The target is a complement C1q subcomponent subunit B-like protein from Saccostrea.

Target sequence, possibly a single domain: MMKSLWQLRYAIFLCGTCMFANARPKVAFTATLTRVTHLAYHQAVKYDRVLSNIGRAYHPWTGHFTVPMDGVYLISCTAMSETNMAAYVQIIKNRQVMSTLHSSAGTYPQSSQTLVLRLRKNDRVWVRGMFHNQILNDNSSYNVFTGVLLN

Starting binder: GEEDKKQDLKLIREVLRLLKKVLRELKESPGEKKKILKKYIKKTEKVKKRVKNPKNKQFVQDVINNLKEGPTPKEVEAIIDQAKVKVRKLEAQ

Predicted starting complex, target first:
């Protein structure tokens, strides 16, 4: 009787440990702009309205998503420029251009790109301007930066 | 002054003309991309030296830096759009 009770306690402990070891981490963020934003050449867009930041891997003070674990990620960006100015920004991984967002000058030109990328821990994904005095127009979260771990 | 504004406008219009030539040559000779960009970066550097206003000089430097990134024809079109906006702003002053 004592051996059976001891074996039951051990089995419960191991089962609980196994359950915690199999927990799947969640990584997802959506960040937007709250106001008209001026950019310099190669300056990161610092999305200041954080709608979600599960895993806290998006950093508003730098505008970078710092990848917390290896995996397959969806990355999306929408940019809206000021009227009579082209929308022209790039999605960057570390120092490498992943995609270019462009829409010719007009009435609030807008461009979007969605990528699925294999990323490594500590990769930095961010969006940059390409000219000094480039203006992203916003007051209602038109400019969006999103990332999600797919697995 | 007024003379500097007129000179800078003329020089920014020249940058726009050079960019249009970059686009045409990249489309006509895609295998010559490095050679084409090197040529027009050099020409644009010469124009930058003559620009007086610091903000206008910064704009030309941004063009040069964008050309150094090895742009595709589509990306050159984006650079051209920015130069067109810059020209229109200077004309309105």
């Amino acid at each position: 009787m004592m051996k059976s009770l001891w074996q039951l306690r051990y089995a419960i402990f191991l089962c609980g440990t196994c359950m915690f070891a199999n927990a799947r981490p969640k990584v997802a963020f959506t960040a937007t702009l709250t106001r008209v934003t001026h950019l310099a050449y190669h300056q990161a867009v610092k999305y200041d309205r954080v709608l979600s930041n599960i895993g806290r891997a998006y950093h508003p003070w730098t505008g970078h998503f710092t990848v917390p674990m290896d995996g397959v990620y969806l990355i999306s960006c929408t940019a809206m420029s000021e009227t009579n100015m082209a929308a022209y920004v790039q999605i960057i991984k570390n120092r490498q251009v992943m995609s270019t967002l462009h829409s010719s000058a007009g009435t609030y030109p807008q461009s979007s790109q969605t990528l699925v990328l294999r990323l490594r821990k500590n990769d930095r994904v961010w969006v940059r301007g390409m000219f000094h005095n480039q203006i992203l127009n916003d007051n209602s979260s038109y400019n969006v930066f999103t990332g999600v771990l797919l697995n | 002054g007024e003379e500097d504004k007129k000179q800078d406008l003329k020089l920014i219009r020249e940058v726009l003309r050079l960019l249009k030539k970059v686009l045409r040559e990249l489309k006509e000779s895609p295998g010559e991309k490095k050679k084409i960009l090197k040529k027009y970066i050099k020409k644009t550097e010469k124009v930058k030296k003559r620009v007086k206003n610091p903000k206008n000089k910064q704009f030309v430097q941004d063009v040069i830096n964008n050309l150094k990134e090895g742009p595709t024809p589509k990306e050159v079109e984006a650079i051209i759009d920015q130069a067109k906006v810059k020209v229109r702003k200077l004309e309105a002053q």

All structures and binding effects described here are computed predictions, not measurements.

## Position 47

Is it true that V47I would leave predicted binding unaffected?

Yes, essentially. Neither valine nor isoleucine at this spot in the binder's helix 2 keeps a steady contact with the target. The starting binder remains the best design so far.

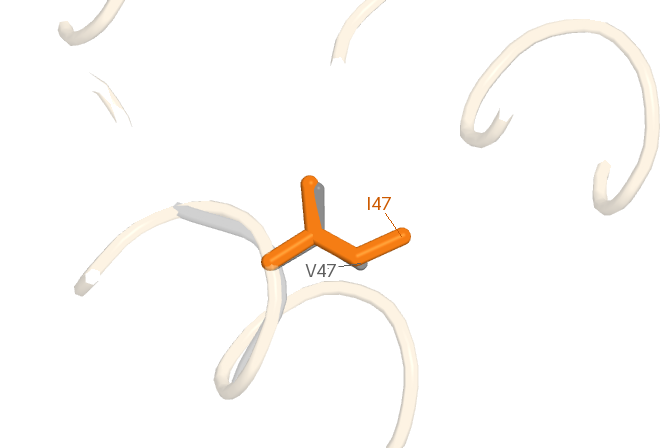
V47I, with the old side chain gray and the new one orange; target residues, blue in these close-ups, are too distant to appear. Dashes in these pictures mark polar contacts in a single prediction; some don't hold up in repeat predictions, and the text doesn't count them.

## Positions 62, 85 and 89

Is the variant with D62E, V85I and K89A predicted to bind more strongly or more weakly?

Far more weakly, and it is dropped. The binder's Asp62, in helix 3, lies against target Phe131 and hydrogen-bonds to His132. In helix 4, Val85 rests on target Asn84 and Met85, while Lys89 grazes Met85. The variant has no reliable placement. Longer side chains may fit poorly at 62 or 85, but the effects cannot be separated.

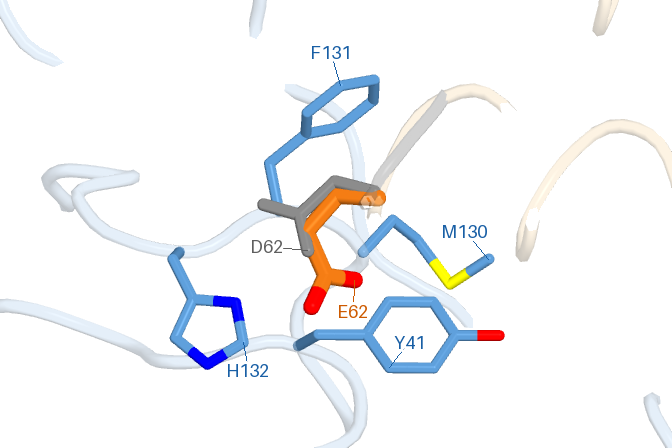
D62E laid onto the earlier design's pose, near target Tyr41, Met130, Phe131 and His132.

## Positions 59 and 75

Good or bad for predicted binding: F59W with E75K?

Very bad, so neither is kept. The binder's Phe59, in helix 3, leans on target Phe131, and Glu75, in helix 4, hydrogen-bonds to target Thr100. With a larger ring and a reversed charge, the binding position becomes uncertain. Either mutation could be responsible.

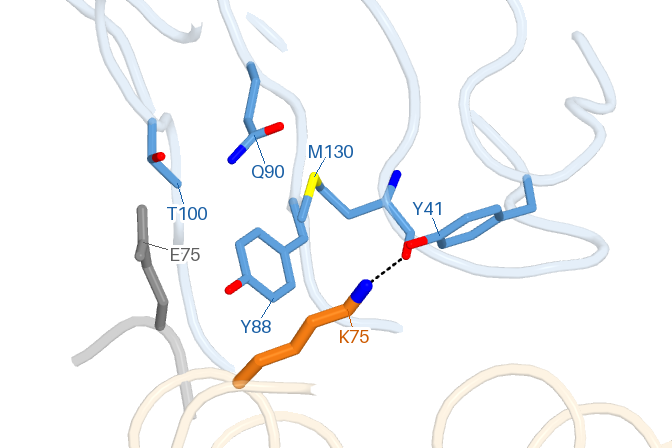
E75K near target Tyr41, Tyr88, Gln90, Thr100 and Met130.

## Position 69

Would E69S leave predicted binding unchanged?

No, it falls sharply, and Glu69 stays. This helix 3 residue hydrogen-bonds to target Tyr41 and His42 and forms a salt bridge with Arg128. The serine variant cannot be placed with confidence, suggesting that a small, neutral hydroxyl is a poor substitute for a carboxylate here.

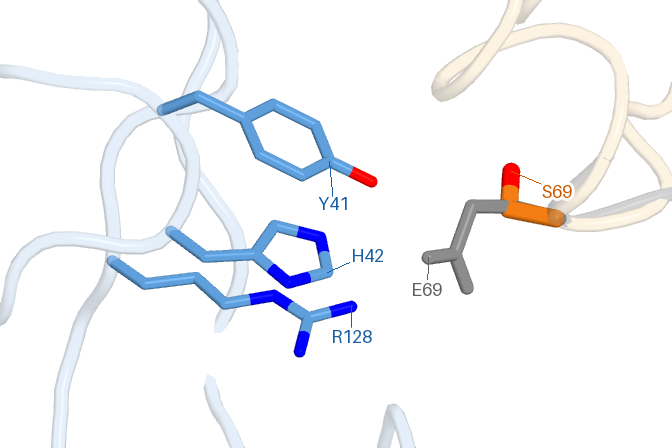
E69S laid onto the earlier design's pose, near target Tyr41, His42 and Arg128.

## Position 81

Which word fits the D81E variant's predicted binding: stronger or weaker?

Weaker, so it is set aside. The binder's Asp81, in helix 4, hydrogen-bonds to target His102 and Ser104. Glutamate preserves the charge, yet no dependable pose emerges. Its extra methylene may carry the carboxylate too far for this site.

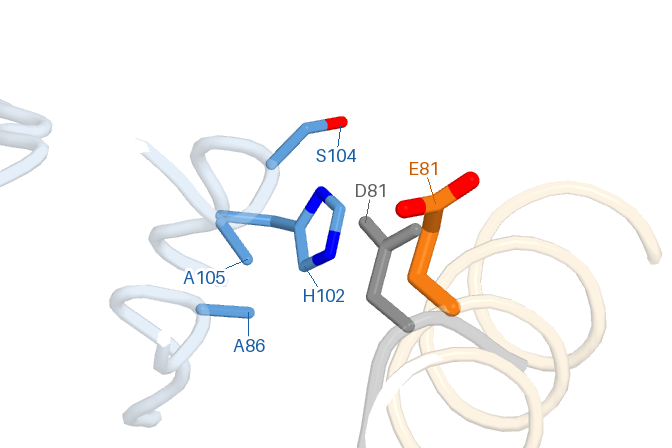
D81E near target Ala86, His102, Ser104 and Ala105.

## Positions 59, 75 and 78

Are F59T, E75D and A78M together good or bad for predicted binding?

Very bad, and the variant is discarded. It removes the binder's ring beside target Phe131, shortens the acid that reaches Thr100, and enlarges helix 4's Ala78, which sits against target Tyr88 and His102. Its placement is unresolved. Lost ring contact or crowding is plausible, though neither is isolated.

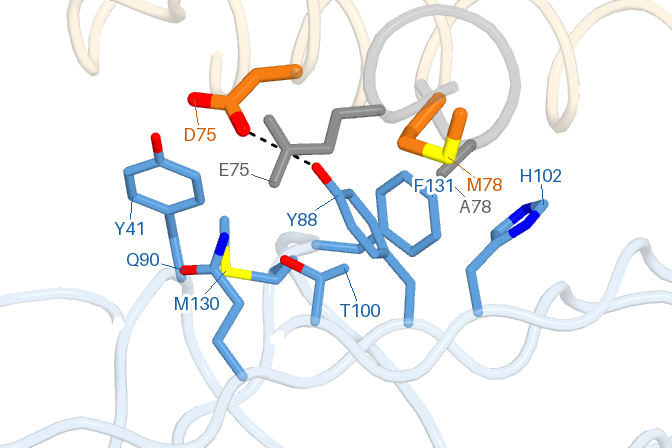
A78M and E75D, with nearby target residues including Tyr88, Thr100 and His102.

## Positions 58 and 81

Is it true that Q58D with D81T would make no difference to predicted binding?

No, it drops steeply, and neither is kept. The binder's Gln58, in helix 3, touches and hydrogen-bonds to target His132; aspartate is shorter and charged. Threonine removes the carboxylate facing target His102 and Ser104. Both polar sites change at once, and no trustworthy pose shows which matters more.

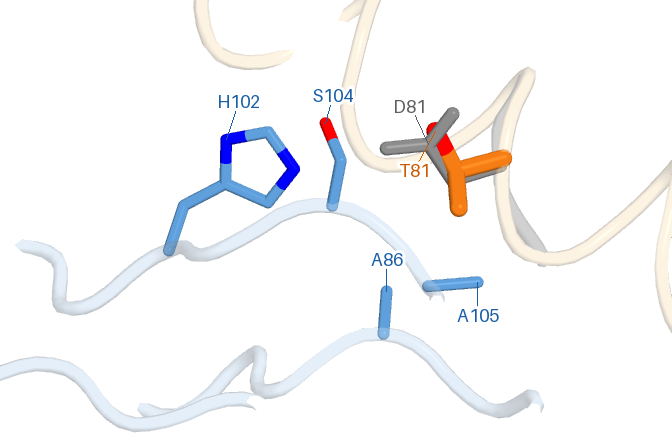
D81T laid onto the earlier design's pose, near target Ala86, His102, Ser104 and Ala105.

## Positions 65, 66 and 85

Stronger or weaker: what is predicted for N65Y, N66I and V85T?

Much weaker, leaving the best design so far unchanged. In the binder's helix 3, Asn65 rests on target Tyr41, while Asn66 touches Phe131 and hydrogen-bonds to Tyr88 and the Met130 backbone. Isoleucine's side chain cannot make such bonds, tyrosine adds bulk, and threonine adds polarity beside target Met85. Any could contribute, since the variant's position is uncertain.

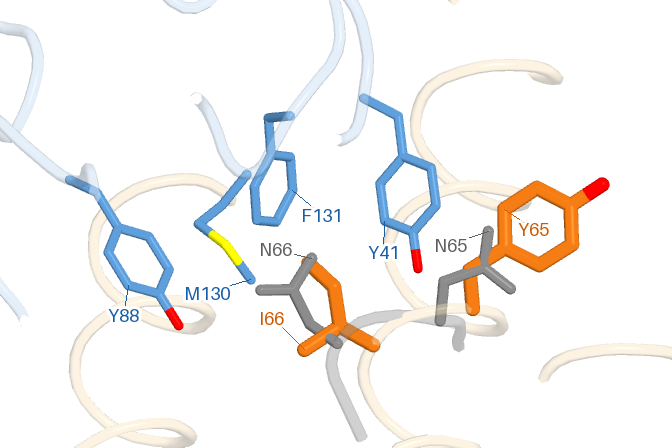
N66I and N65Y near target Tyr41, Tyr88, Met130 and Phe131.

## Positions 65, 69 and 78

Good or bad for modelled binding: N65F, E69H and A78E?

Very bad, and all are dropped. The binder gains a ring beside target Tyr41, loses its acid at 69, and puts a charge where Ala78 meets target Tyr88. No convincing pose results. Losing the acid echoes E69S, but the other mutations may also hurt.

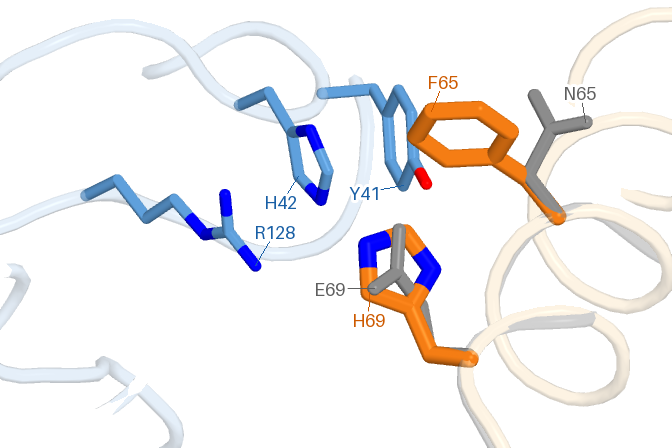
E69H and N65F laid onto the earlier design's pose, near target Tyr41, His42 and Arg128.

## Positions 74 and 79

Would K74T with I79M leave predicted binding as it is?

No, it drops, and the pair is not kept. In the binder's helix 4, Lys74 brushes target His102, whereas threonine holds no steady contact. Ile79 sits against target Tyr88, which methionine only skims. The binder's Glu69 also loses its hydrogen bond to target Tyr41, suggesting a loosening beyond the mutated sites.

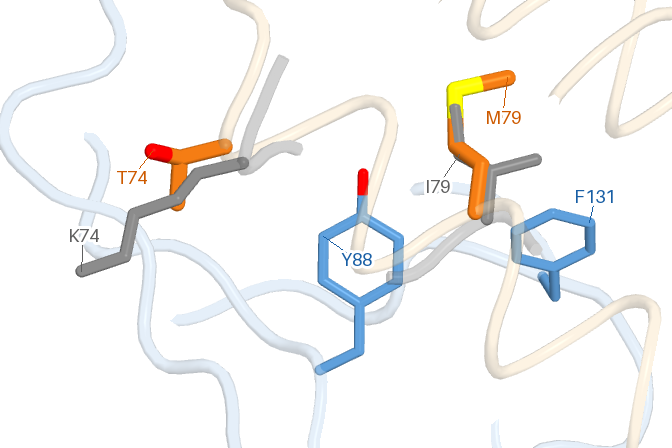
I79M and K74T, with target Tyr88 and Phe131.

## Position 1

Is G1S expected to make binding stronger or weaker?

Neither; it is about equal. The binder's first residue lies in a loop, with no lasting target contact as glycine or serine. Gly1 stays.

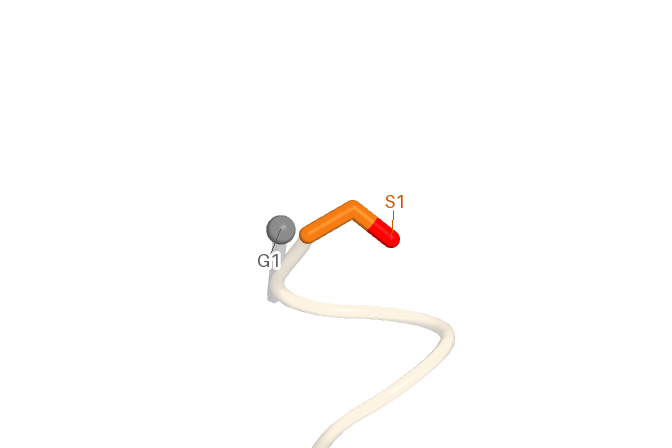
G1S, with no target residue close enough to draw.

## Position 79

Good or bad for predicted binding: I79L?

Bad, so Ile79 stays. Leucine is the same size and similarly hydrophobic, yet the variant lacks a reliable pose. Together with the methionine variant, this hints that isoleucine's branching near the backbone suits the surface at target Tyr88.

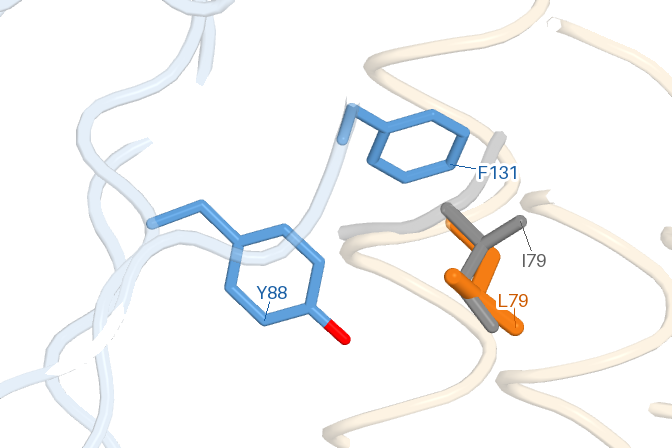
I79L near target Tyr88 and Phe131.

## Positions 62, 75 and 77

Is it true that D62W, E75K and E77Y would leave predicted binding unaffected?

No, it falls greatly, and the variant is discarded. Tryptophan replaces the binder's acid that bonds to target His132, lysine reverses the charge facing Thr100, and tyrosine replaces helix 4's Glu77, which grazes target His102. The pose is unresolved, and no single mutation can be blamed.

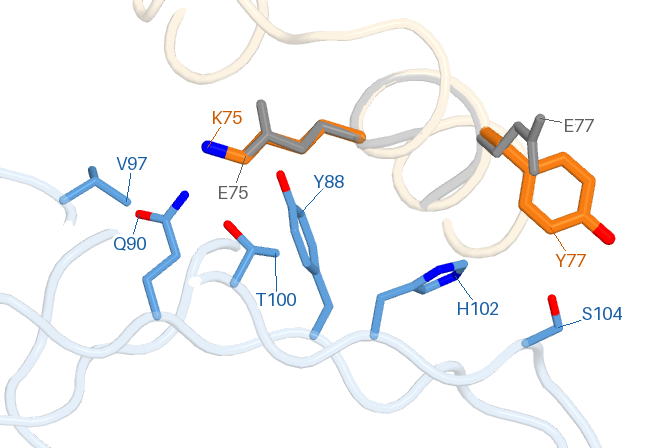
E75K and E77Y laid onto the earlier design's pose, near target residues including Tyr88, Thr100 and His102.

## Position 82

Which word fits the Q82I variant's predicted binding: stronger or weaker?

Stronger, making it the best design so far. The binder's Gln82, in helix 4, touches target Phe131 and hydrogen-bonds to the Ala86 backbone. Isoleucine gives up that bond but nestles against both Tyr88 and Phe131. The binder's Ile79 now reaches Phe131 too, while Asn66 loses its bond to Tyr88. Better nonpolar contact with these target rings probably outweighs the lost bonds.

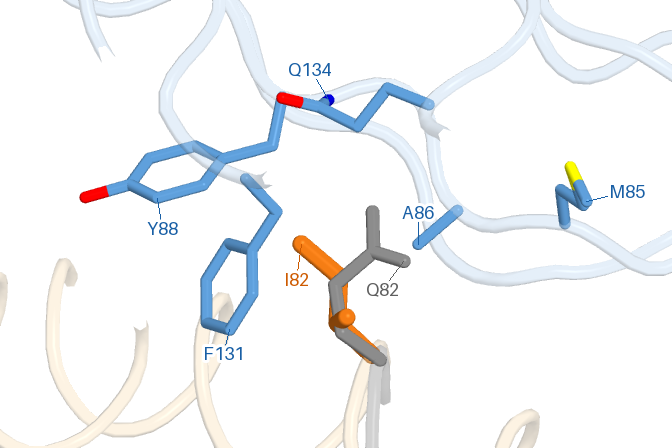
Q82I near target Met85, Ala86, Tyr88, Phe131 and Gln134.

## Positions 13 and 82

Good or bad for predicted binding: R13K with I82Y?

Good, and both are carried forward. Binder position 13, in helix 1, has no steady target contact before or after. Tyr82 keeps isoleucine's contacts with target Tyr88 and Phe131, extends to Met85, and hydrogen-bonds to Gln134 and the Ala86 backbone. A ring with a hydroxyl plausibly suits this partly polar site, although the mutations are not tested separately.

Elsewhere, the binder's Asn66 regains its bond to target Tyr88, which Glu75 now touches too. Binder Val63 leaves target Phe131, and Asp81 trades its bonds to target His102 and Ser104 for one to the Ala105 backbone.

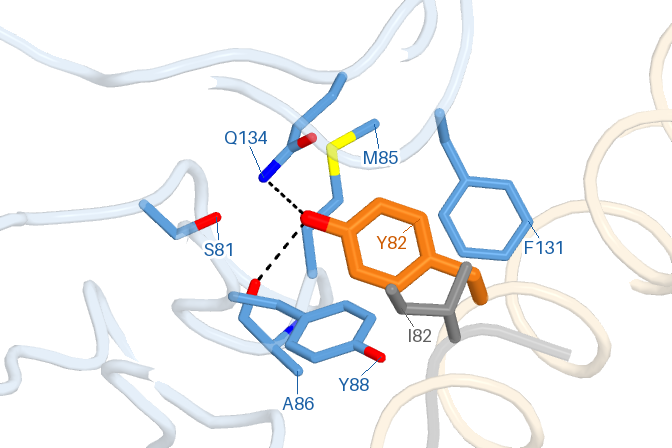
I82Y near target Ser81, Met85, Ala86, Tyr88, Phe131 and Gln134.

## Positions 65, 78 and 81

Would N65K, A78R and D81G leave predicted binding untouched?

No, it drops sharply, and none is kept. Long, positive side chains replace the binder's Asn65 beside target Tyr41 and Ala78 beside Tyr88. Glycine removes Asp81's side chain near target Ala86 and Ala105 and may loosen helix 4. With no credible pose, the causes remain entangled.

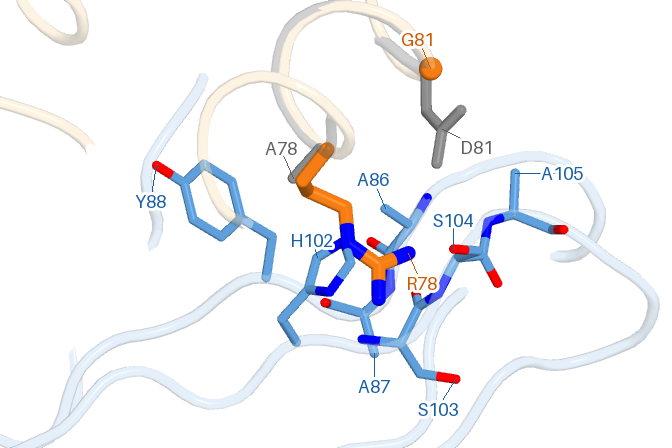
A78R and D81G laid onto the earlier design's pose, near target residues including Ala86, Tyr88 and Ala105.

## Positions 35, 69 and 75

Stronger or weaker: what is predicted for K35E, E69D and E75D?

Stronger, and this becomes the best design so far. Binder position 35, in helix 2, has no steady target contact either way. Asp69 keeps the hydrogen bonds to target Tyr41 and His42 but loses the Arg128 salt bridge. Asp75 still touches target Tyr88 but lets go of Thr100. The binder's Asn65 gains a backbone hydrogen bond to target Tyr41, while Asn66 loses its bond to Tyr88. These contacts do not clearly explain the gain, and no mutation can be singled out.

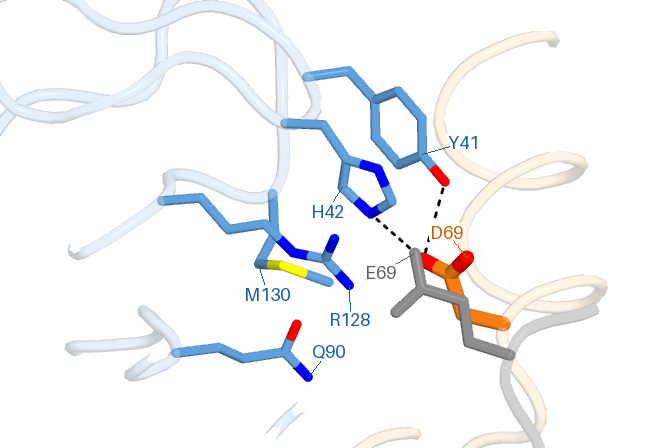
E69D near target Tyr41, His42, Gln90, Arg128 and Met130.

## What the target wants

The best design overall carries R13K, K35E, E69D, E75D and Q82Y. It has a confidently modelled interface and is predicted to bind far better than the starting binder.

Final sequence: GEEDKKQDLKLIKEVLRLLKKVLRELKESPGEKKEILKKYIKKTEKVKKRVKNPKNKQFVQDVINNLKDGPTPKDVEAIIDYAKVKVRKLEAQ

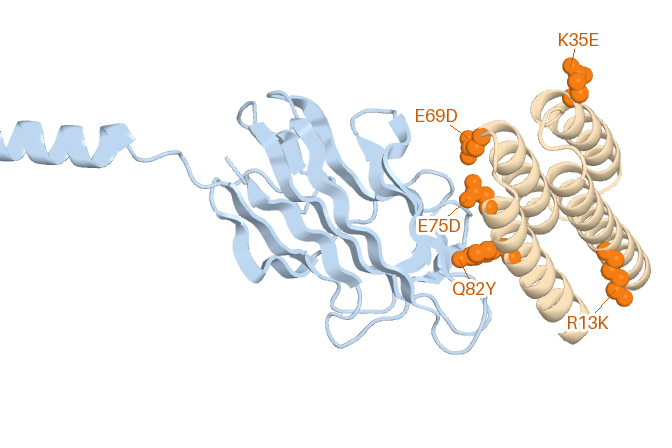
The final complex, with the target pale blue, the binder pale orange and side chains that differ from the start as orange spheres.

The predictions favor a binder whose helices 3 and 4 cover target Phe131 and Tyr88. Binder position 82 prefers nonpolar bulk, with tyrosine adding hydrogen bonds in the best design. Phe59 and Ile79 also meet target Phe131, small Ala78 fits against Tyr88, and Val85 rests on Asn84 and Met85.

Around this core, the predictions favor short polar side chains. The binder's Asp62 bonds to target His132, with Gln58 alongside; Asn65 and Asn66 engage Tyr41 and the Met130 backbone; and Asp75 and Asp81 meet Tyr88 and Ala105, respectively. Position 69 appears to need an acid facing target Tyr41 and His42, though the Arg128 salt bridge is dispensable.

The clearest substitutions to avoid are serine at 69, leucine at 79 and glutamate at 81, each predicted to weaken binding on its own. Larger side chains at 62, 65 or 78 and lysine at 75 also look unfavorable, but that evidence comes only from combined mutations.